The starting design is a 94-residue minibinder that lays two of its strands along strands of its target, a T9SS type A sorting domain-containing protein from Psychroserpens.

Target sequence: MTYNGLINLLTLNSPRPIDTIEVFNMLGQRIIGVDSQNTIQNIDMSNVQSGAYIVMVSIGDQTKAIRVIKQ

Starting binder sequence: GPPPLKLKVTKTLLVKGRELKKSVTIPDDEDPTVVMYSNKSIKKILKAGKTKIPYKFIVIKKKGKKKKEKIYAGTFDLTPKDAKDLLKYLKKLN

This is the structural model for those sequences.
């Protein structure tokens, strides 16, 4: 599968359907928001500026944080 | 309580309609960091004649007052043809 402008992807696979994925920069600004009903969700960060980010994954009443460092 | 939330995090490198994947499964009690490399960084590696594109996951587990770090690092190993094709694609993305 080839995406326009994309050569590398971050994918989350959850045991239960994902409700939301939100990406925040270090200033706390939300730069990406995805509503989902899928157990597998791609996150397109190809046009995001290099730096550090927090990916917040919400599934029911649970959340998980993933730190991303884009170089 | 709710069952532990175990996430599988996958870094995919797309090469001429093919997907190369590296994954780590993150237990509920571990905090992951994913290192992503930009198109510019990957292009630079390929222009240098290299065929190995790095990946890294860093996973931290707290044990009481201590932290334990696990690093999952390696390379996507491209054939010379895949590396040439990927570089050609990256040059078109200007």
């Amino acid at each position: 599968m080839t995406y326009n402008g994309l050569i590398n992807l971050l994918t989350l696979n959850s045991p239960r359907p994902i409700d939301t994925i939100e990406v925040f920069n270090m200033l706390g600004q939300r730069i990406i928001g995805v509503d989902s009903q899928n157990t597998i969700q791609n996150i397109d960060m190809s046009n995001v500026q290099s730096g550090a980010y927090i990916v917040m994954v919400s599934i029911g009443d649970q959340t998980k944080a993933i730190r991303v460092i884009k170089q | 309580g709710p069952p532990p939330l175990k996430l599988k995090v996958t870094k995919t490198l797309l090469v001429k309609g093919r997907e190369l994947k590296k994954s780590v499964t993150i237990p509920d009690d571990e905090d992951p960091t994913v290192v992503m490399y930009s198109n510019k960084s990957i292009k630079k590696i390929l222009k240098a004649g290299k065929t190995k594109i790095p990946y890294k996951f860093i996973v931290i587990k707290k044990k009481g007052k201590k932290k334990k770090e696990k690093i999952y690092a390696g390379t996507f190993d491209l054939t010379p043809k895949d590396a040439k094709d990927l570089l050609k694609y990256l040059k078109k993305l200007n």

The binder's first strand pairs with the target backbone from I7 to N13, and its third strand pairs with target R67, I69 and Q71. Binder L7, V9, V34 and M36 rest against largely hydrophobic surface, while loops and helices add contacts around the edges. All structures and binding changes here are computed, and none has been confirmed by measurement. Each trial mutates the parent sequence, meaning the best design so far.

## Trial 1: Y37R/S38P

After the Y37R/S38P mutations, does predicted binding go down? Yes, it does. In the loop following the binder's third strand, R37 hydrogen-bonds to target Q71, but the backbone bond from position 37 to target N8 disappears. Binder S38 and S41 also lose their bonds to the Q71 backbone. Proline has neither serine's hydroxyl nor a backbone NH, which may contribute.

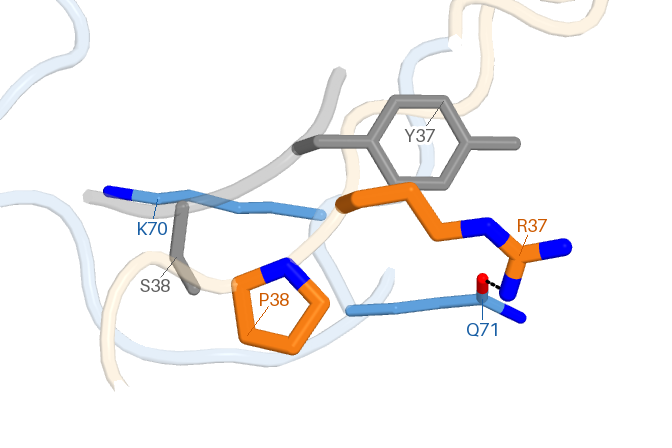
Y37R/S38P beside target K70 and Q71, with old side chains gray, new ones orange and target residues blue. Only one of the repeated predictions is pictured each time, with dashes for its possible hydrogen bonds; some don't hold up in repeat predictions, and the text doesn't count them.

## Trial 2: D28S/E30R

Would D28S/E30R leave the binder holding the target any differently from the parent sequence? Yes, it is predicted to bind more weakly. Both positions, at the approach to the third strand, keep their backbone bonds to target K64. Removing acidic groups and adding an arginine near that lysine plausibly makes the electrostatics less favorable.

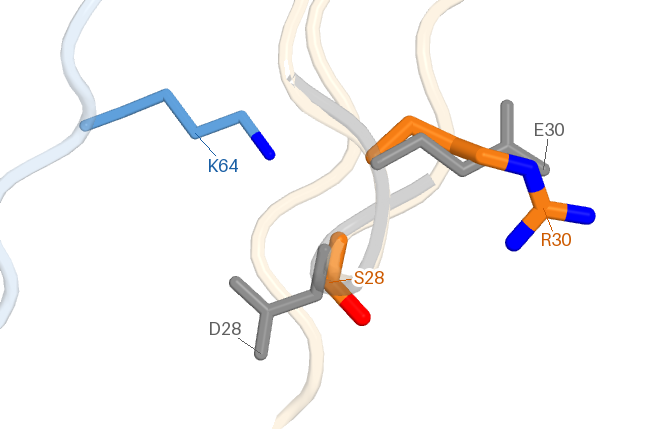
D28S/E30R near target K64.

## Trial 3: L7G/R18A

Is L7G/R18A tolerated without loss of affinity? No, predicted affinity falls sharply. Binder L7, in the first strand, lies against target S14, V57 and K64, whereas glycine only grazes target N13. Binder L5 and P27 lose contacts too. Position 18 has no lasting target contact either way, so the missing leucine is the likelier cause, though it is not tested alone.

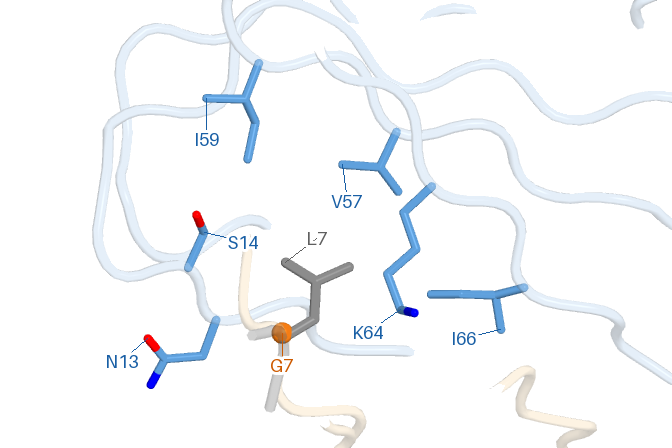
L7G among target N13, S14, V57, I59, K64 and I66.

## Trial 4: K8E/I26F

Does modelled binding drop after K8E/I26F? Yes, it drops. Binder E8 keeps the backbone pairing with target N13 and adds a hydrogen bond to it. In the second strand, F26 presses against target K64 and I66, where isoleucine only brushed K64. These added contacts do not explain the loss.

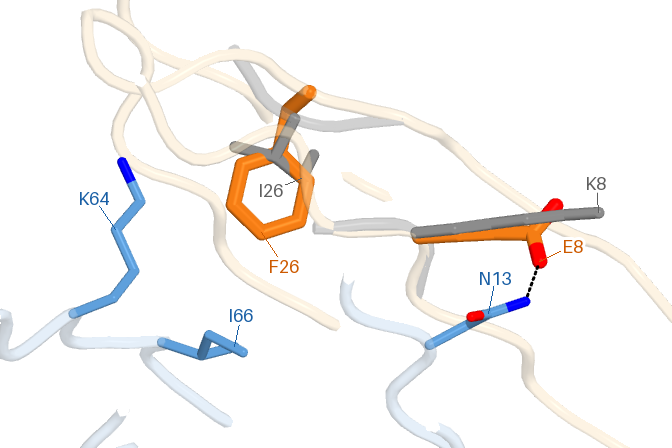
K8E/I26F with target N13, K64 and I66.

## Trial 5: R18Y

Would R18Y change how well the binder holds on? Yes, the predicted hold is weaker. Neither side chain at this second-strand position keeps contact with the target. Elsewhere, binder L86 meets target Y3 and binder S38 loses its backbone pairing with target Q71, so the effect appears indirect.

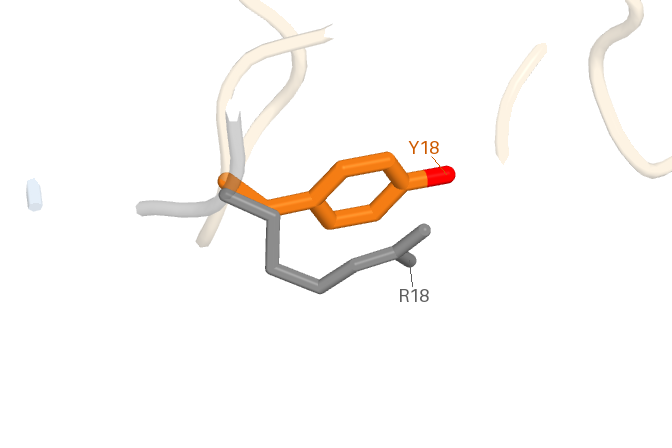
R18Y, with no target residue near enough to be drawn.

## Trial 6: V34I/Y37W

Can the binder take V34I/Y37W without losing affinity? Yes, predicted affinity is about unchanged. I34 preserves the third strand's pairing while trading contact with target L10 for I66 and V68. W37 keeps the backbone bond to target N8 but leaves Q71, and binder S38 loses its pairing with Q71. Gains and losses may cancel, and the parent sequence stays.

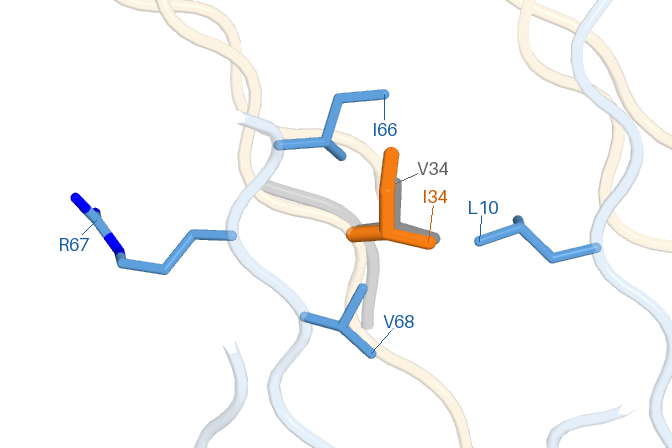
V34I among target L10, I66, R67 and V68.

## Trial 7: I26L/M36V

With I26L/M36V, does predicted binding decline? Yes, it declines. Binder L26 gains contact with target I66, and contacts shift near the binder's N-terminus. In the third strand, M36 reaches target M45, V68 and K70, but the shorter valine reaches only V68. That lost reach is a plausible cause, although the mutations are not separated.

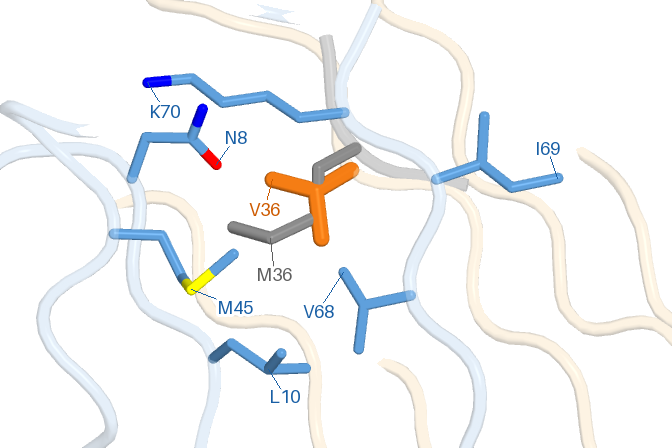
M36V facing target N8, L10, M45, V68, I69 and K70.

## Trial 8: K8E

Would K8E alone bind any differently from the parent sequence? No, essentially no differently in the prediction, so it is not kept. The extra hydrogen bond to target N13 returns without benefit. This suggests that the loss in trial 4 comes from I26F, alone or in combination.

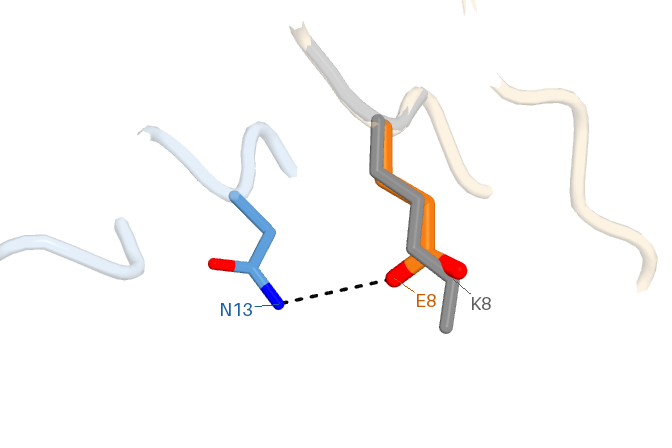
K8E beside target N13.

## Trial 9: P32F

Is P32F tolerated without loss of affinity? No, computed affinity is lost. Like proline, this third-strand phenylalanine touches target I66 and pairs with target R67, and binder I26 now meets I66 too. The contacts show no clear cause, though the aromatic ring may be too bulky here.

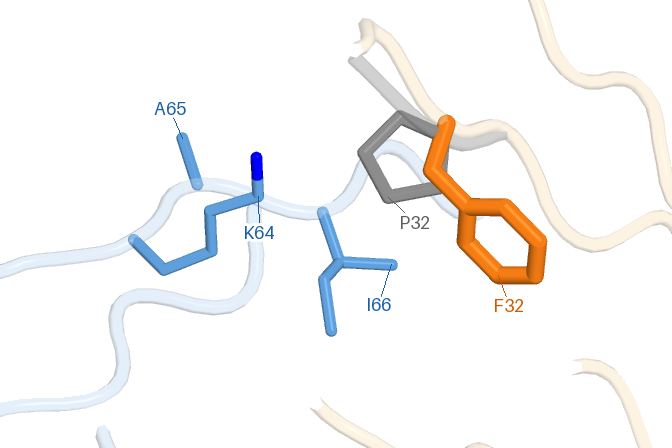
P32F near target K64, A65 and I66.

## Trial 10: T10Y/V34L

After T10Y/V34L, does predicted binding go down? Yes, by a large margin. Binder Y10 leans on target T11 but loses the first strand's backbone pairing with it. Binder L34 stays paired but gives up target L10. Both mutations remove beta-branched residues, which favor strands, so a less well-formed sheet is one possible explanation.

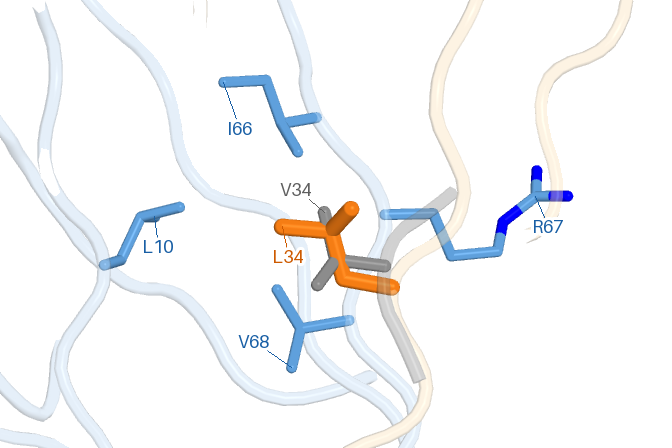
V34L among target L10, I66, R67 and V68.

## Trial 11: L14K/P32V

Would L14K/P32V alter the binder's grip? Yes, it is predicted to bind more strongly, and this becomes the parent sequence. At the end of the first strand, K14 stays paired with target I7, and its long side chain lies along target L6 and I7 instead of Y3 and I7. Binder K16 now touches target M1. V32 keeps proline's contacts and may suit a strand better, but neither mutation can be credited alone.

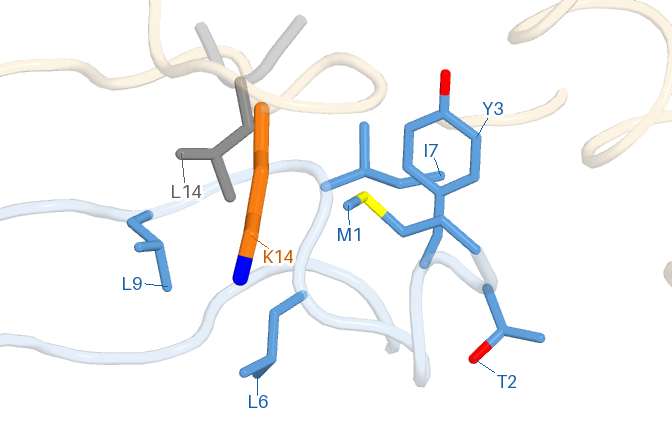
L14K near target M1, T2, Y3, L6, I7 and L9.

## Trial 12: K8E/Y89L

Does affinity survive K8E/Y89L? Yes, predicted affinity is about level, and the parent sequence stands. E8 again bonds to target N13. In the second helix, L89 retains tyrosine's contacts with target Y3 and I7 but loses the hydrogen bond to the target G5 backbone, while binder K16 leaves target M1. The tyrosine hydroxyl therefore looks dispensable in this pairing.

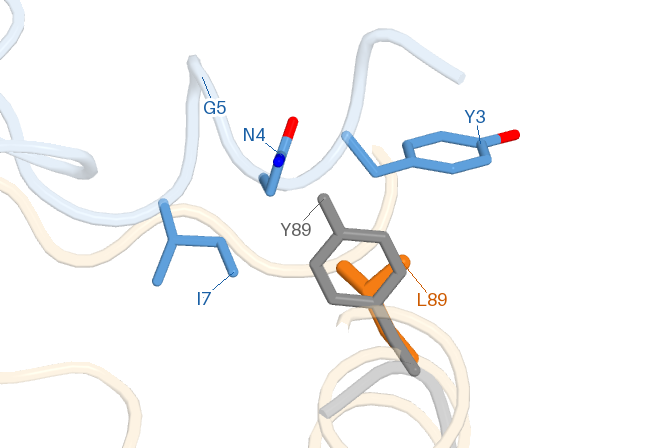
Y89L beside target Y3, N4, G5 and I7.

## Trial 13: P27D/Y37M

Following P27D/Y37M, does modelled binding go down? No, it goes up instead, and both mutations are carried forward. Binder D27 keeps the loop's backbone bond to target K64 and places negative charge nearby, which would fit trial 2. Flexible M37 keeps the bond to target N8 and regains contact with Q71, which tyrosine no longer makes in the parent sequence. Binder S38 adds a bond to target S50. Either mutation could drive the gain.

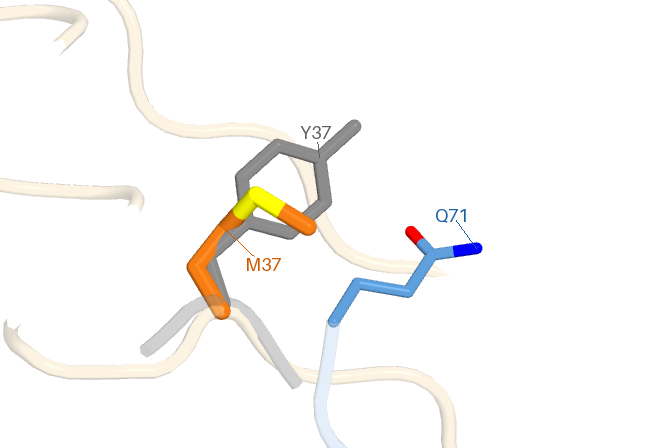
Y37M beside target Q71.

## Trial 14: V9I/L90I

Would V9I/L90I make a difference to binding? No, essentially none is predicted, so neither is kept. In the first strand, I9 extends valine's contact with target L12 to L10 and I66, but binder V34 loses L10. In the second helix, I90 touches target I7 as leucine does. The packing seems redistributed more than improved.

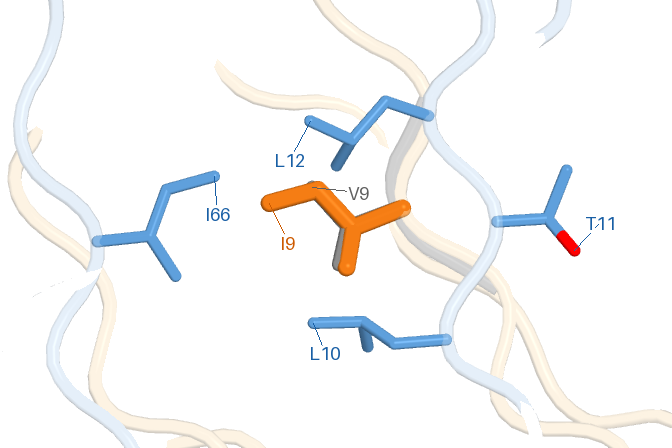
V9I among target L10, T11, L12 and I66.

## Trial 15: V9N

Is V9N tolerated without loss of affinity? No, predicted affinity falls. Binder V9 sits against target L12, while asparagine merely skims target T11, L12 and I66. Binder K16 and L90 also lose contacts with target Y3 and I7, respectively. A polar amide probably suits this greasy patch less well than valine or isoleucine.

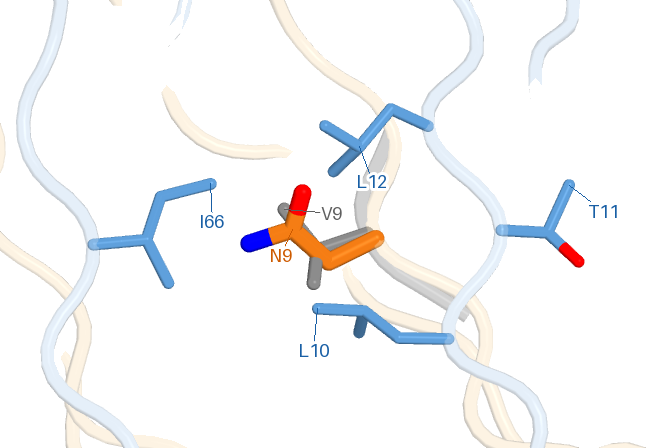
V9N facing target L10, T11, L12 and I66.

## Trial 16: V32L/N39D

Does predicted binding slip after V32L/N39D? No, it stays about level, and the parent sequence is retained. Binder L32 makes the same contacts as valine. In the first helix, D39 loses the bond to the target S46 backbone, perhaps because aspartate lacks asparagine's donor group. New contacts from binder V9 to target L10 and binder S38 to target K70 may compensate.

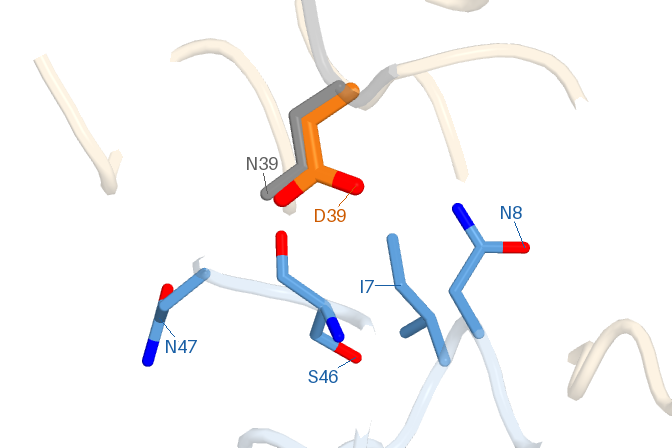
N39D near target I7, N8, S46 and N47.

## Trial 17: K11N

Would K11N leave the binder binding any differently? Yes, more strongly in the prediction, and the mutation is kept. In the parent sequence, this first-strand lysine no longer bonds to target N8 and only brushes target L9. Asparagine restores a bond to N8, plausibly because its short amide is better placed. Binder T12 and P3 gain backbone bonds to target N8 and R16, respectively, although binder M37 loses N8 and binder L90 loses target I7.

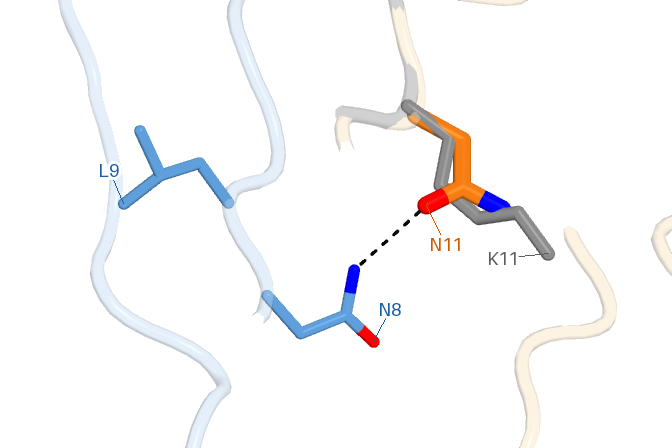
K11N beside target N8 and L9.

## What the target wants

The best design carries K11N/L14K/P27D/P32V/Y37M. It is predicted to bind far better than the starting design, with a confidently modelled interface.

Final binder sequence: GPPPLKLKVTNTLKVKGRELKKSVTIDDDEDVTVVMMSNKSIKKILKAGKTKIPYKFIVIKKKGKKKKEKIYAGTFDLTPKDAKDLLKYLKKLN

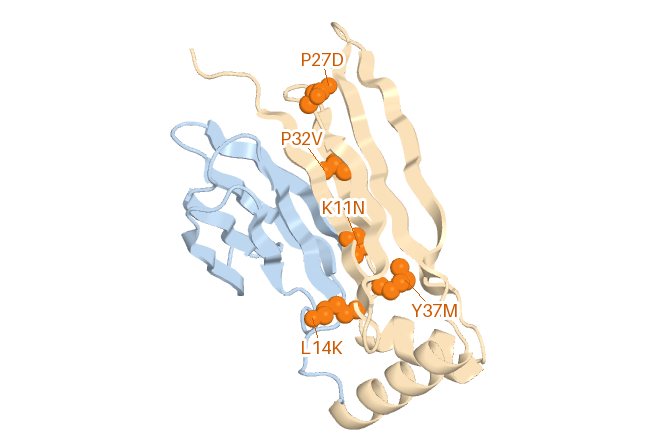
The final complex, with the target pale blue, the binder pale orange and side chains that differ from the start as orange spheres.

The predictions favor intact backbone pairing along both target strands, supported by aliphatic side chains. On the binder, that means leucine at 7, valine or isoleucine at 9 and 34, valine or leucine at 32, and methionine at 36 to reach target M45. Hydrophobic residues on the second helix cover target Y3 and I7.

Among polar residues, the clearest preference is asparagine at binder position 11, facing target N8. The predictions also favor keeping T10, R18 and S38, with acidic residues near target K64. K14, D27, V32 and M37 are supported only as members of pairs.

The predictions disfavor a polar amide at binder position 9, phenylalanine at 26 or 32, and tyrosine at 18. They also warn against combinations that strip L7, shorten M36, put proline at 38 or break strand pairing. An added contact does not by itself bring stronger predicted binding.